Side-chain swaps in a minibinder designed against a Chloroflexota DUF5667 protein

The target was a DUF5667 domain-containing protein from Chloroflexota: MLRKRCAGPLLLVLLTVTGCQLTQSAFSRTVGNAGAVFSAASTTLSYAHEGKITSAYAQASFVNYQSELDGLDQQLPSQQGAPDKRTVQHLLDLYRPAIQAVIQPCLEESCHWQAQVAALNRASQAFLMAGG

The starting design was a minibinder of 66 residues in three helices: MSFNQKLYTLKAYSKLFNKTLKEKNKEYSKQSLSIIIDILKELFKDDRDEAIEELEKKYKKFLKSN

This is the structural model for those sequences.
Amino acid sequence: MLRKRCAGPLLLVLLTVTGCQLTQSAFSRTVGNAGAVFSAASTTLSYAHEGKITSAYAQASFVNYQSELDGLDQQLPSQQGAPDKRTVQHLLDLYRPAIQAVIQPCLEESCHWQAQVAALNRASQAFLMAGG
Amino acid sequence: MSFNQKLYTLKAYSKLFNKTLKEKNKEYSKQSLSIIIDILKELFKDDRDEAIEELEKKYKKFLKSN
């Protein structure tokens, strides 16, 4: 019933966005968003190497993901959760370089793009584990 | 990739898709939709039903028309 009437891909996207935020704390939401960014970056790098997306789109995507990470500090008020904020900032400092490394794509076969994919996946896992 | 990780990844690409639509960048919005469709296929490949398949068909038609 609900699926047949509201089963558009746009509606599925809306459901995933709204459903994920109904009961989350600011900390859980922030680390979940960071985990999503690193997972999306990992997928983007894999797809670009496989020729499924253009390198121009991939580069634009990585710049966008870096900007999203830069904005996450603003989601955690300093007076509400100093230990939580320090945890998030520590994780961001530790893993932000993984996104910065892929903004300038490596074009050579000797490049370690699979290691970069793994690093982005590790970052995603670290943030998701912190949230839950 | 876990189910929850796929949902969060889908959220990130949906944000990018909406941004590229607002910027009227047809090429990047098409690529964003392509990734979204691939993620949806992974989410439902074992439990797909007729409604999801119809939505994928409409999405692919949208990609071709743009």

The site was largely helical. Binder helix 1 lay across target Ala36, Ser39, Ala40 and Thr43, while helix 2 met target Tyr47, Ile53, Thr54 and Tyr57. Every structure and effect described here was computed, and none was measured. Each mutant was made from, and compared with, the best design at that point, called the parent.

The first mutant was Y8N/S32Y/I35V. Binder Tyr8 had hydrogen-bonded to target Gln24 and rested on Gly32, Ala36 and Leu128; binder Ser32 had bonded to target Tyr57; and binder Ile35 had lain against target Tyr47, Ile53 and Tyr57. The combination was predicted to be severely damaging. No reliable binding mode remained. Lost packing or crowding at binder position 32 could have been responsible.

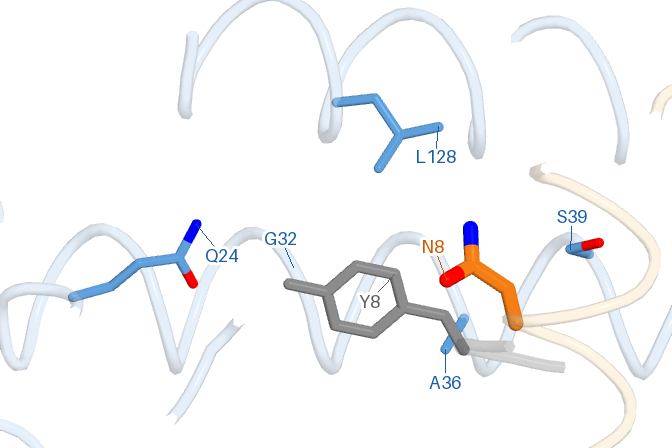
Y8N is shown with the old side chain in gray, the new one in orange, and target Gln24, Gly32, Ala36, Ser39 and Leu128 in blue. Only one of the repeated predictions is pictured each time, with dashes for its possible hydrogen bonds; the text goes by what most predictions agree on, which may be fewer bonds.

Y59I replaced a helix 3 tyrosine that had no lasting contact with the target. The predicted effect was neutral, and the parent was kept. The isoleucine also stayed clear of the target, although the binder shifted and its Lys11 gained a hydrogen bond to target Gln21.

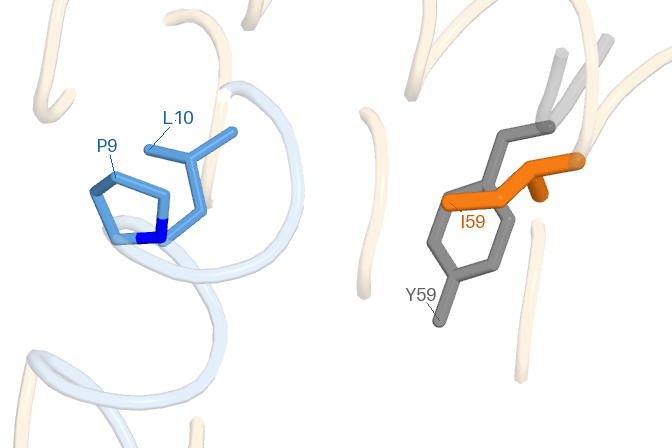
Y59I is shown with target Pro9 and Leu10.

Y8H/K11I/S32Y changed three binder residues that had hydrogen-bonded to target Gln24, Asn33 and Tyr57, respectively. This mutant was a far poorer predicted binder and could not be placed with confidence. It shared S32Y and the loss of binder Tyr8 with the first mutant, making both suspect, but neither was tested alone.

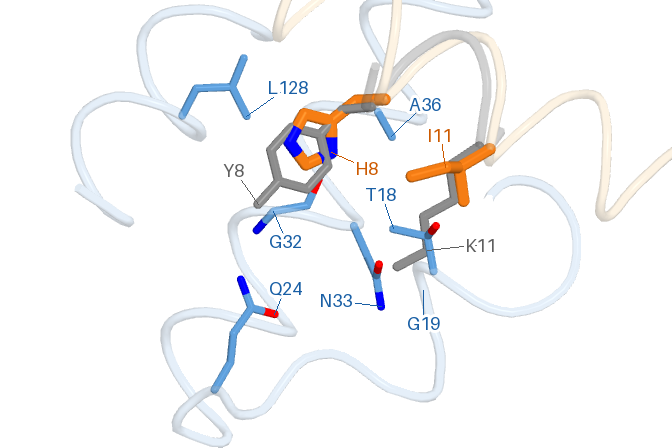
Y8H and K11I appear with target residues including Gln24, Asn33, Ala36 and Leu128.

Q5L removed a helix 1 glutamine that had hydrogen-bonded to target Ser124 and Gln125 and leaned on Leu128. The swap was computed to be favorable, and the mutant became the parent. Binder Leu5 packed against target Ser39, while target Tyr57 gained packing from binder Ser32 and lost it from Leu16. Exposed hydrogen bonds compete with water, so burying a nonpolar side chain may have been worth more here.

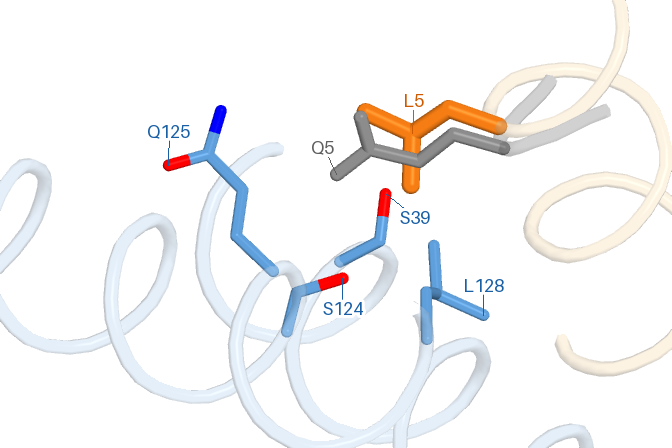
Q5L is drawn beside target Ser39, Ser124, Gln125 and Leu128.

Y13F took the hydroxyl from a helix 1 tyrosine that had packed against target Ala40 and Thr43 and hydrogen-bonded to the Thr44 side chain and the backbone of Ala40 and Thr44. The predicted effect was strongly negative. No dependable complex emerged, suggesting that in this parent the hydroxyl helped to locate helix 1.

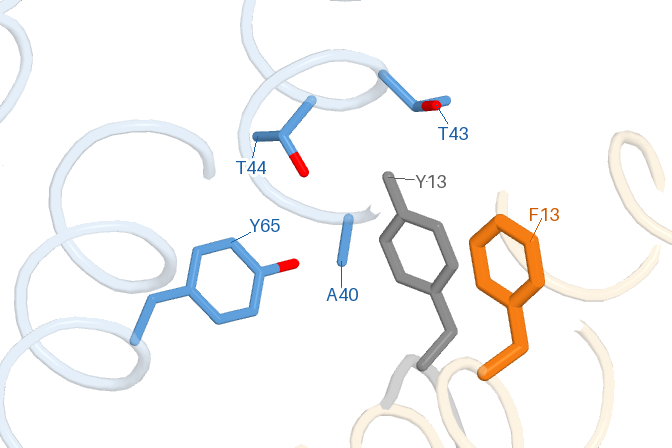
Y13F is overlaid on the parent's pose, with target Ala40, Thr43, Thr44 and Tyr65.

A12K lengthened a helix 1 residue that had only grazed target Ala36 and Ala40. The swap was computed to be unfavorable. Binder Lys12 nevertheless hydrogen-bonded to target Asn33, lay along Ala36, Val37 and Ala40, and formed a salt bridge with Glu68. The binder also moved, and its Lys19 lost a hydrogen bond to target Asn64, so accommodating the lysine may have cost more than its contacts returned.

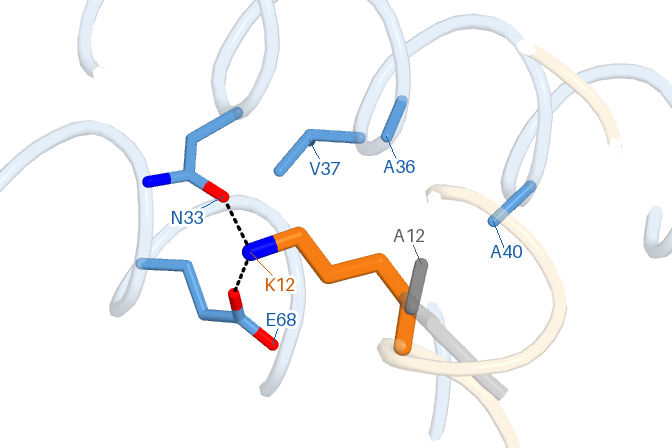
A12K is shown among target Asn33, Ala36, Val37, Ala40 and Glu68.

Next came E27Q/D38L/E50G. In binder helix 2, Glu27 had brushed target Thr54, and Asp38 had packed against and hydrogen-bonded to target Tyr47; Glu50 in helix 3 had no stable partner on the target. The mutant was a poorer predicted binder. In a shifted pose, binder Leu38 kept the packing but could not make the hydrogen bond. That loss, or a helix loosened by glycine, might explain the result.

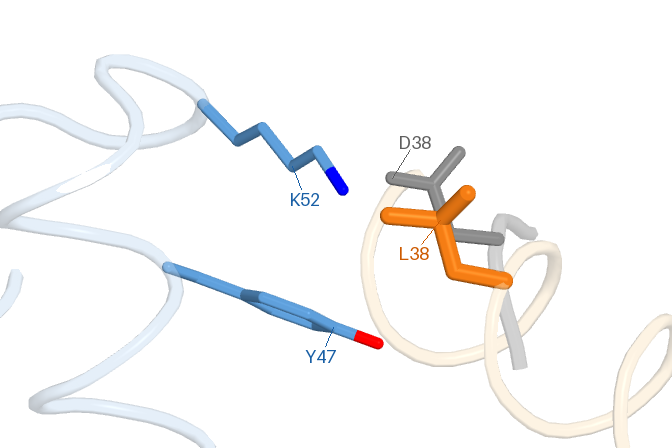
D38L appears with target Tyr47 and Lys52.

A12K/Y13F/S32A altered the binder alanine beside target Ala36 and Ala40, the tyrosine bonded to target Ala40 and Thr44, and the serine bonded to target Tyr57. The predicted effect was positive, and all three swaps joined Q5L in the parent. Binder Lys12 again bonded to target Asn33, covered Ala36, Val37 and Ala40, and paired with Glu68. Binder Phe13 kept the packing against target Ala40 and Thr43, as did Ala32 against target Tyr57, both without hydrogen bonds.

Since A12K and Y13F had each been unfavorable alone, the effects were not additive. Perhaps shedding both hydroxyls let the helices settle in a way that suited the lysine. S32A was never made alone, however, so the gain could be assigned only to the combination.

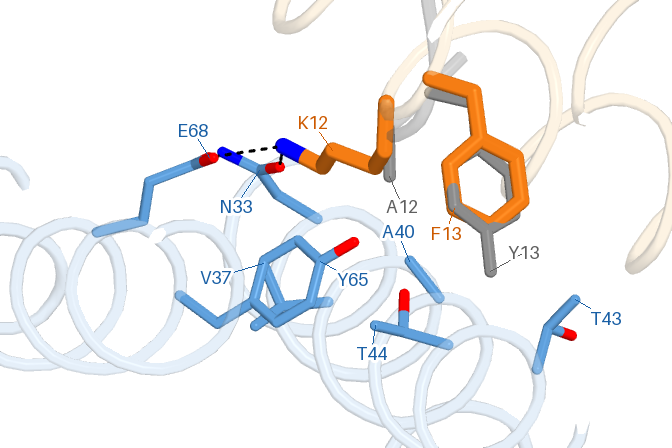
Y13F and A12K are drawn with target residues including Asn33, Ala40, Thr43, Thr44 and Glu68.

T20S/K30E/I39Y involved more peripheral binder positions: Thr20 had just reached target Tyr57, Lys30 had made no consistent contact, and Ile39 had skimmed target Thr43 and Tyr47. The set was predicted to be tolerated, with no clear gain, and was not kept. Binder Tyr39 rested on target Thr43 and binder Asp38 gained a salt bridge to target Lys52, while binder Tyr28 left target Ala56. These changes may have cancelled out.

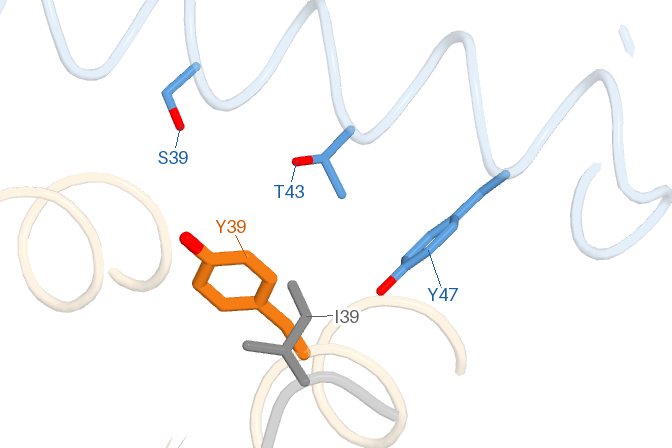
I39Y in the triple mutant is shown with target Ser39, Thr43 and Tyr47.

I39Y was then made alone, at the same helix 2 position bordering target Thr43 and Tyr47. It was computed to be highly unfavorable, leaving no well-defined complex. The larger ring may have been hard to fit, yet it had been tolerated alongside T20S and K30E, a difference the contacts did not explain.

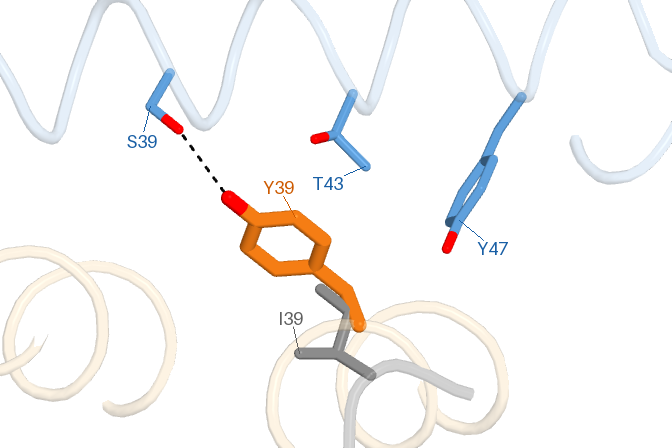
The single swap I39Y is shown with target Ser39, Thr43 and Tyr47.

Y59F removed the hydroxyl of binder Tyr59, which still had no regular contact with the target. The predicted effect was negative. The phenylalanine made none either, but the binder moved: its Tyr8 gained contacts with target Gln24 and Gly32, and its Ala32 came away from target Tyr57. The cause was presumably indirect, as isoleucine here had been neutral in the starting design.

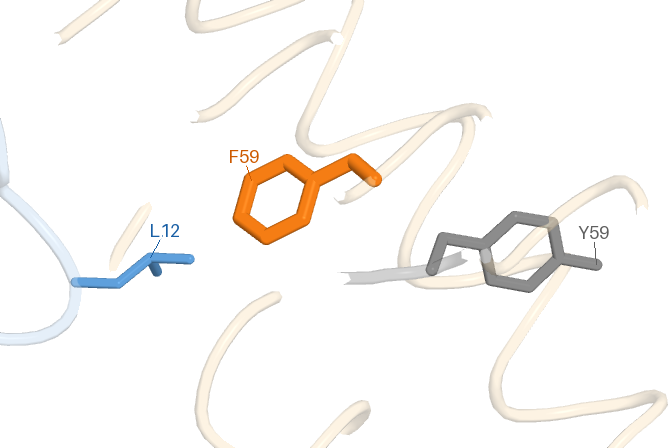
Y59F is shown near target Leu12, with the parent overlaid on the mutant's pose.

L10A shortened a helix 1 leucine with no sustained target contact. It was predicted to be very damaging, and the binder's placement became uncertain. Interface contacts offered no explanation, though the leucine may have supported packing between the binder's own helices.

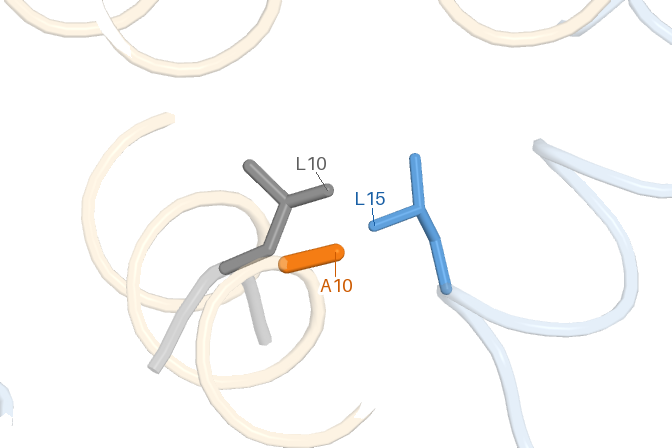
L10A is overlaid on the parent's pose, near target Leu15.

In K19E/T20S/K64A, binder Lys19 and Thr20 had lightly touched target Asn64 and Tyr57, respectively, while binder Lys64 had lain outside the interface. The mutant was a much poorer predicted binder. None of the new residues engaged the target steadily, and packing was lost between binder Lys12 and target Val37 and between binder Ala32 and target Tyr57, suggesting a looser fit.

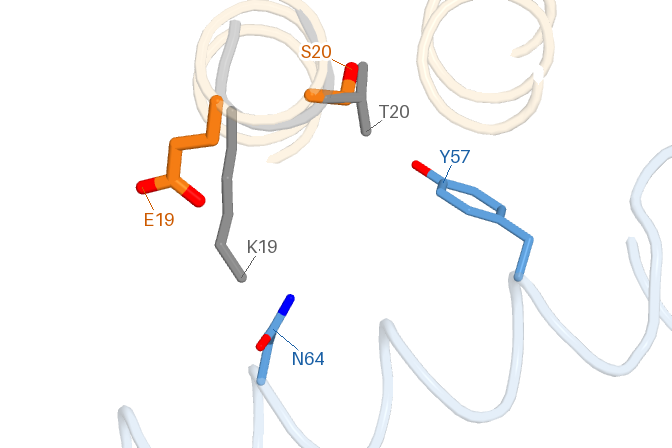
K19E and T20S appear with target Tyr57 and Asn64.

K19E alone reversed the charge of the helix 1 residue next to target Asn64. Its predicted effect was strongly negative, so this swap could by itself account for the preceding result. The binder shifted and lost the same packing, along with that of its Leu5 against target Leu128. Target Glu68 lay one helical turn from Asn64, making repulsion of the new glutamate a plausible cause.

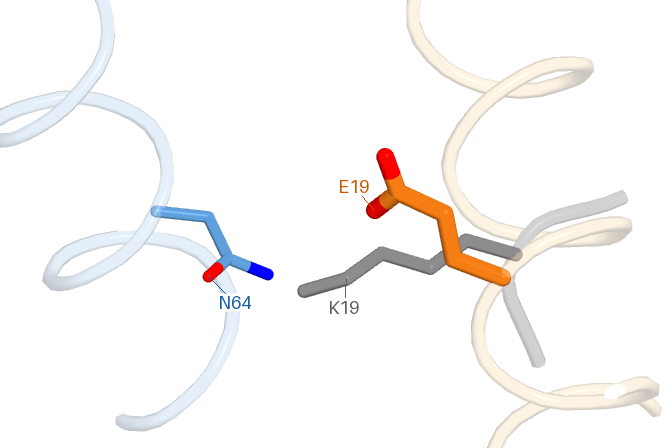
K19E is drawn beside target Asn64.

Q31D replaced a helix 2 glutamine that had fitted against target Ile53, Thr54 and Tyr57 and hydrogen-bonded to both the backbone and side chain of Thr54. The swap was computed to be very unfavorable, and no credible pose was found. Aspartate is shorter, is charged and has no side-chain hydrogen-bond donor, so it probably could not reproduce the amide's interactions.

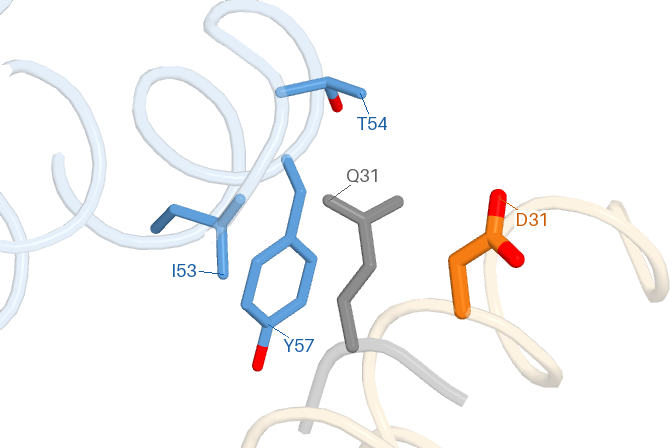
Q31D is overlaid on the parent's pose, with target Ile53, Thr54 and Tyr57.

N18L/K19E/E42K changed binder Asn18 and Glu42, neither in steady contact with the target, and Lys19, which had grazed target Asn64. The set was predicted to be severely damaging and gave no reliable complex. K19E was a likely contributor, given its effect alone; the roles of the other swaps remained unresolved.

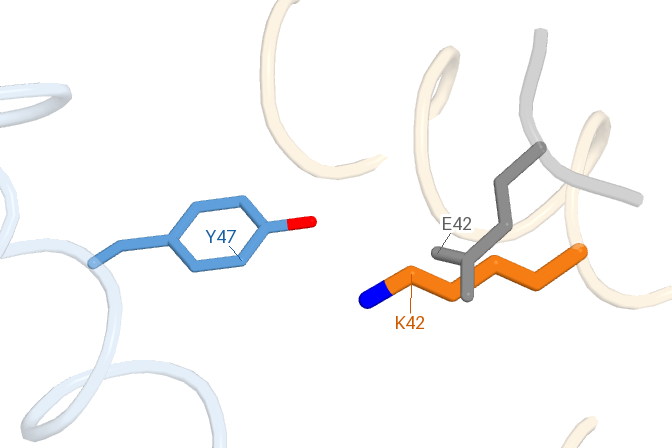
E42K is shown with target Tyr47.

K45P put proline in place of a binder loop lysine that lay away from the interface. It was predicted to be tolerated but no better, and the parent stood. The proline made no lasting target contact, and the loop probably accepted its rigid backbone more readily than a helix would have.

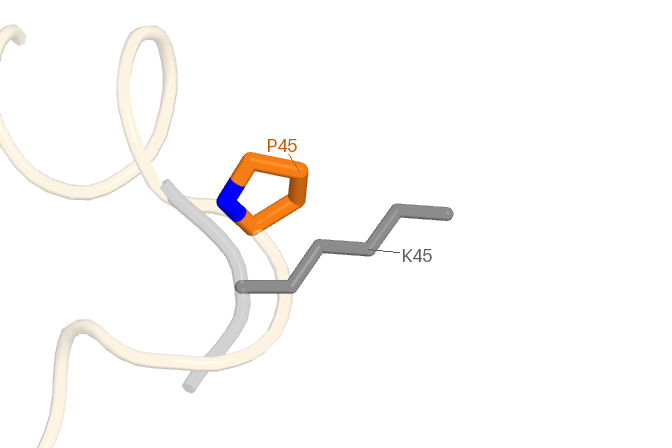
K45P is shown with no target residue near enough to draw.

Y28V/E54W/K58W replaced binder Tyr28 in helix 2, which had covered target Ala56, Tyr57 and Ala60, and two helix 3 residues outside the interface. The mutant was a far poorer predicted binder, with no trustworthy pose. Valine probably could not span the patch beneath the ring, although the two bulky tryptophans may also have interfered.

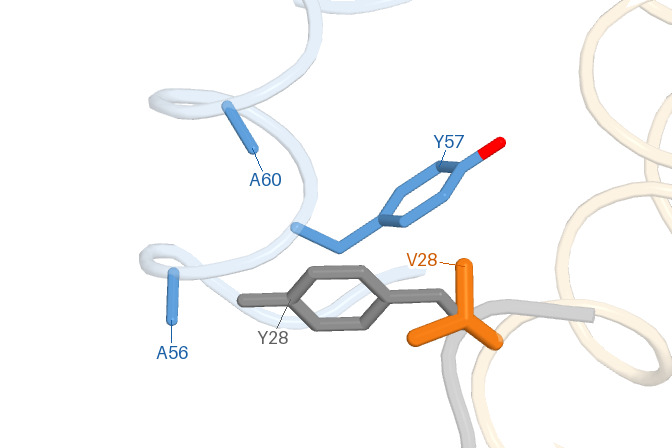
Y28V appears with target Ala56, Tyr57 and Ala60.

The best design overall was Q5L/A12K/Y13F/S32A, a far better predicted binder than the start, with a confidently modelled interface. Its sequence was: MSFNLKLYTLKKFSKLFNKTLKEKNKEYSKQALSIIIDILKELFKDDRDEAIEELEKKYKKFLKSN

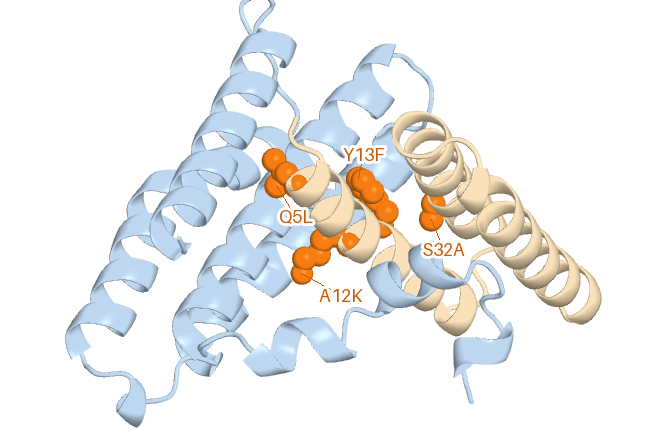
The final complex is shown with the target in pale blue, the binder in pale orange, and side chains that differ from the start as orange spheres.

The predictions favored an interface carried by two binder helices. On helix 1, they favored a nonpolar Leu5 against target Ser39 and Leu128, a long, positive Lys12 reaching target Asn33 and Glu68, and an aromatic Phe13 over target Ala40 and Thr43. The latter two were advantageous only when introduced together with a small Ala32 facing target Tyr57. Binder Thr9, Lys11 and Leu16 supplied further packing.

On helix 2, the clearest predicted preference was for the Gln31 amide bonded to target Thr54. Evidence from combined swaps, and therefore less certain, supported an aromatic Tyr28 over target Ala56, Tyr57 and Ala60, a hydrophobic Ile35 against target Tyr47 and Ile53, and an Asp38 able to hydrogen-bond to target Tyr47.

The predictions disfavored negative charge at binder positions 19 and 31, tyrosine introduced alone at 39, and combinations that replaced Tyr8 while enlarging residue 32. They also disfavored L10A and Y59F, so a binder residue without steady target contact was not necessarily free to change.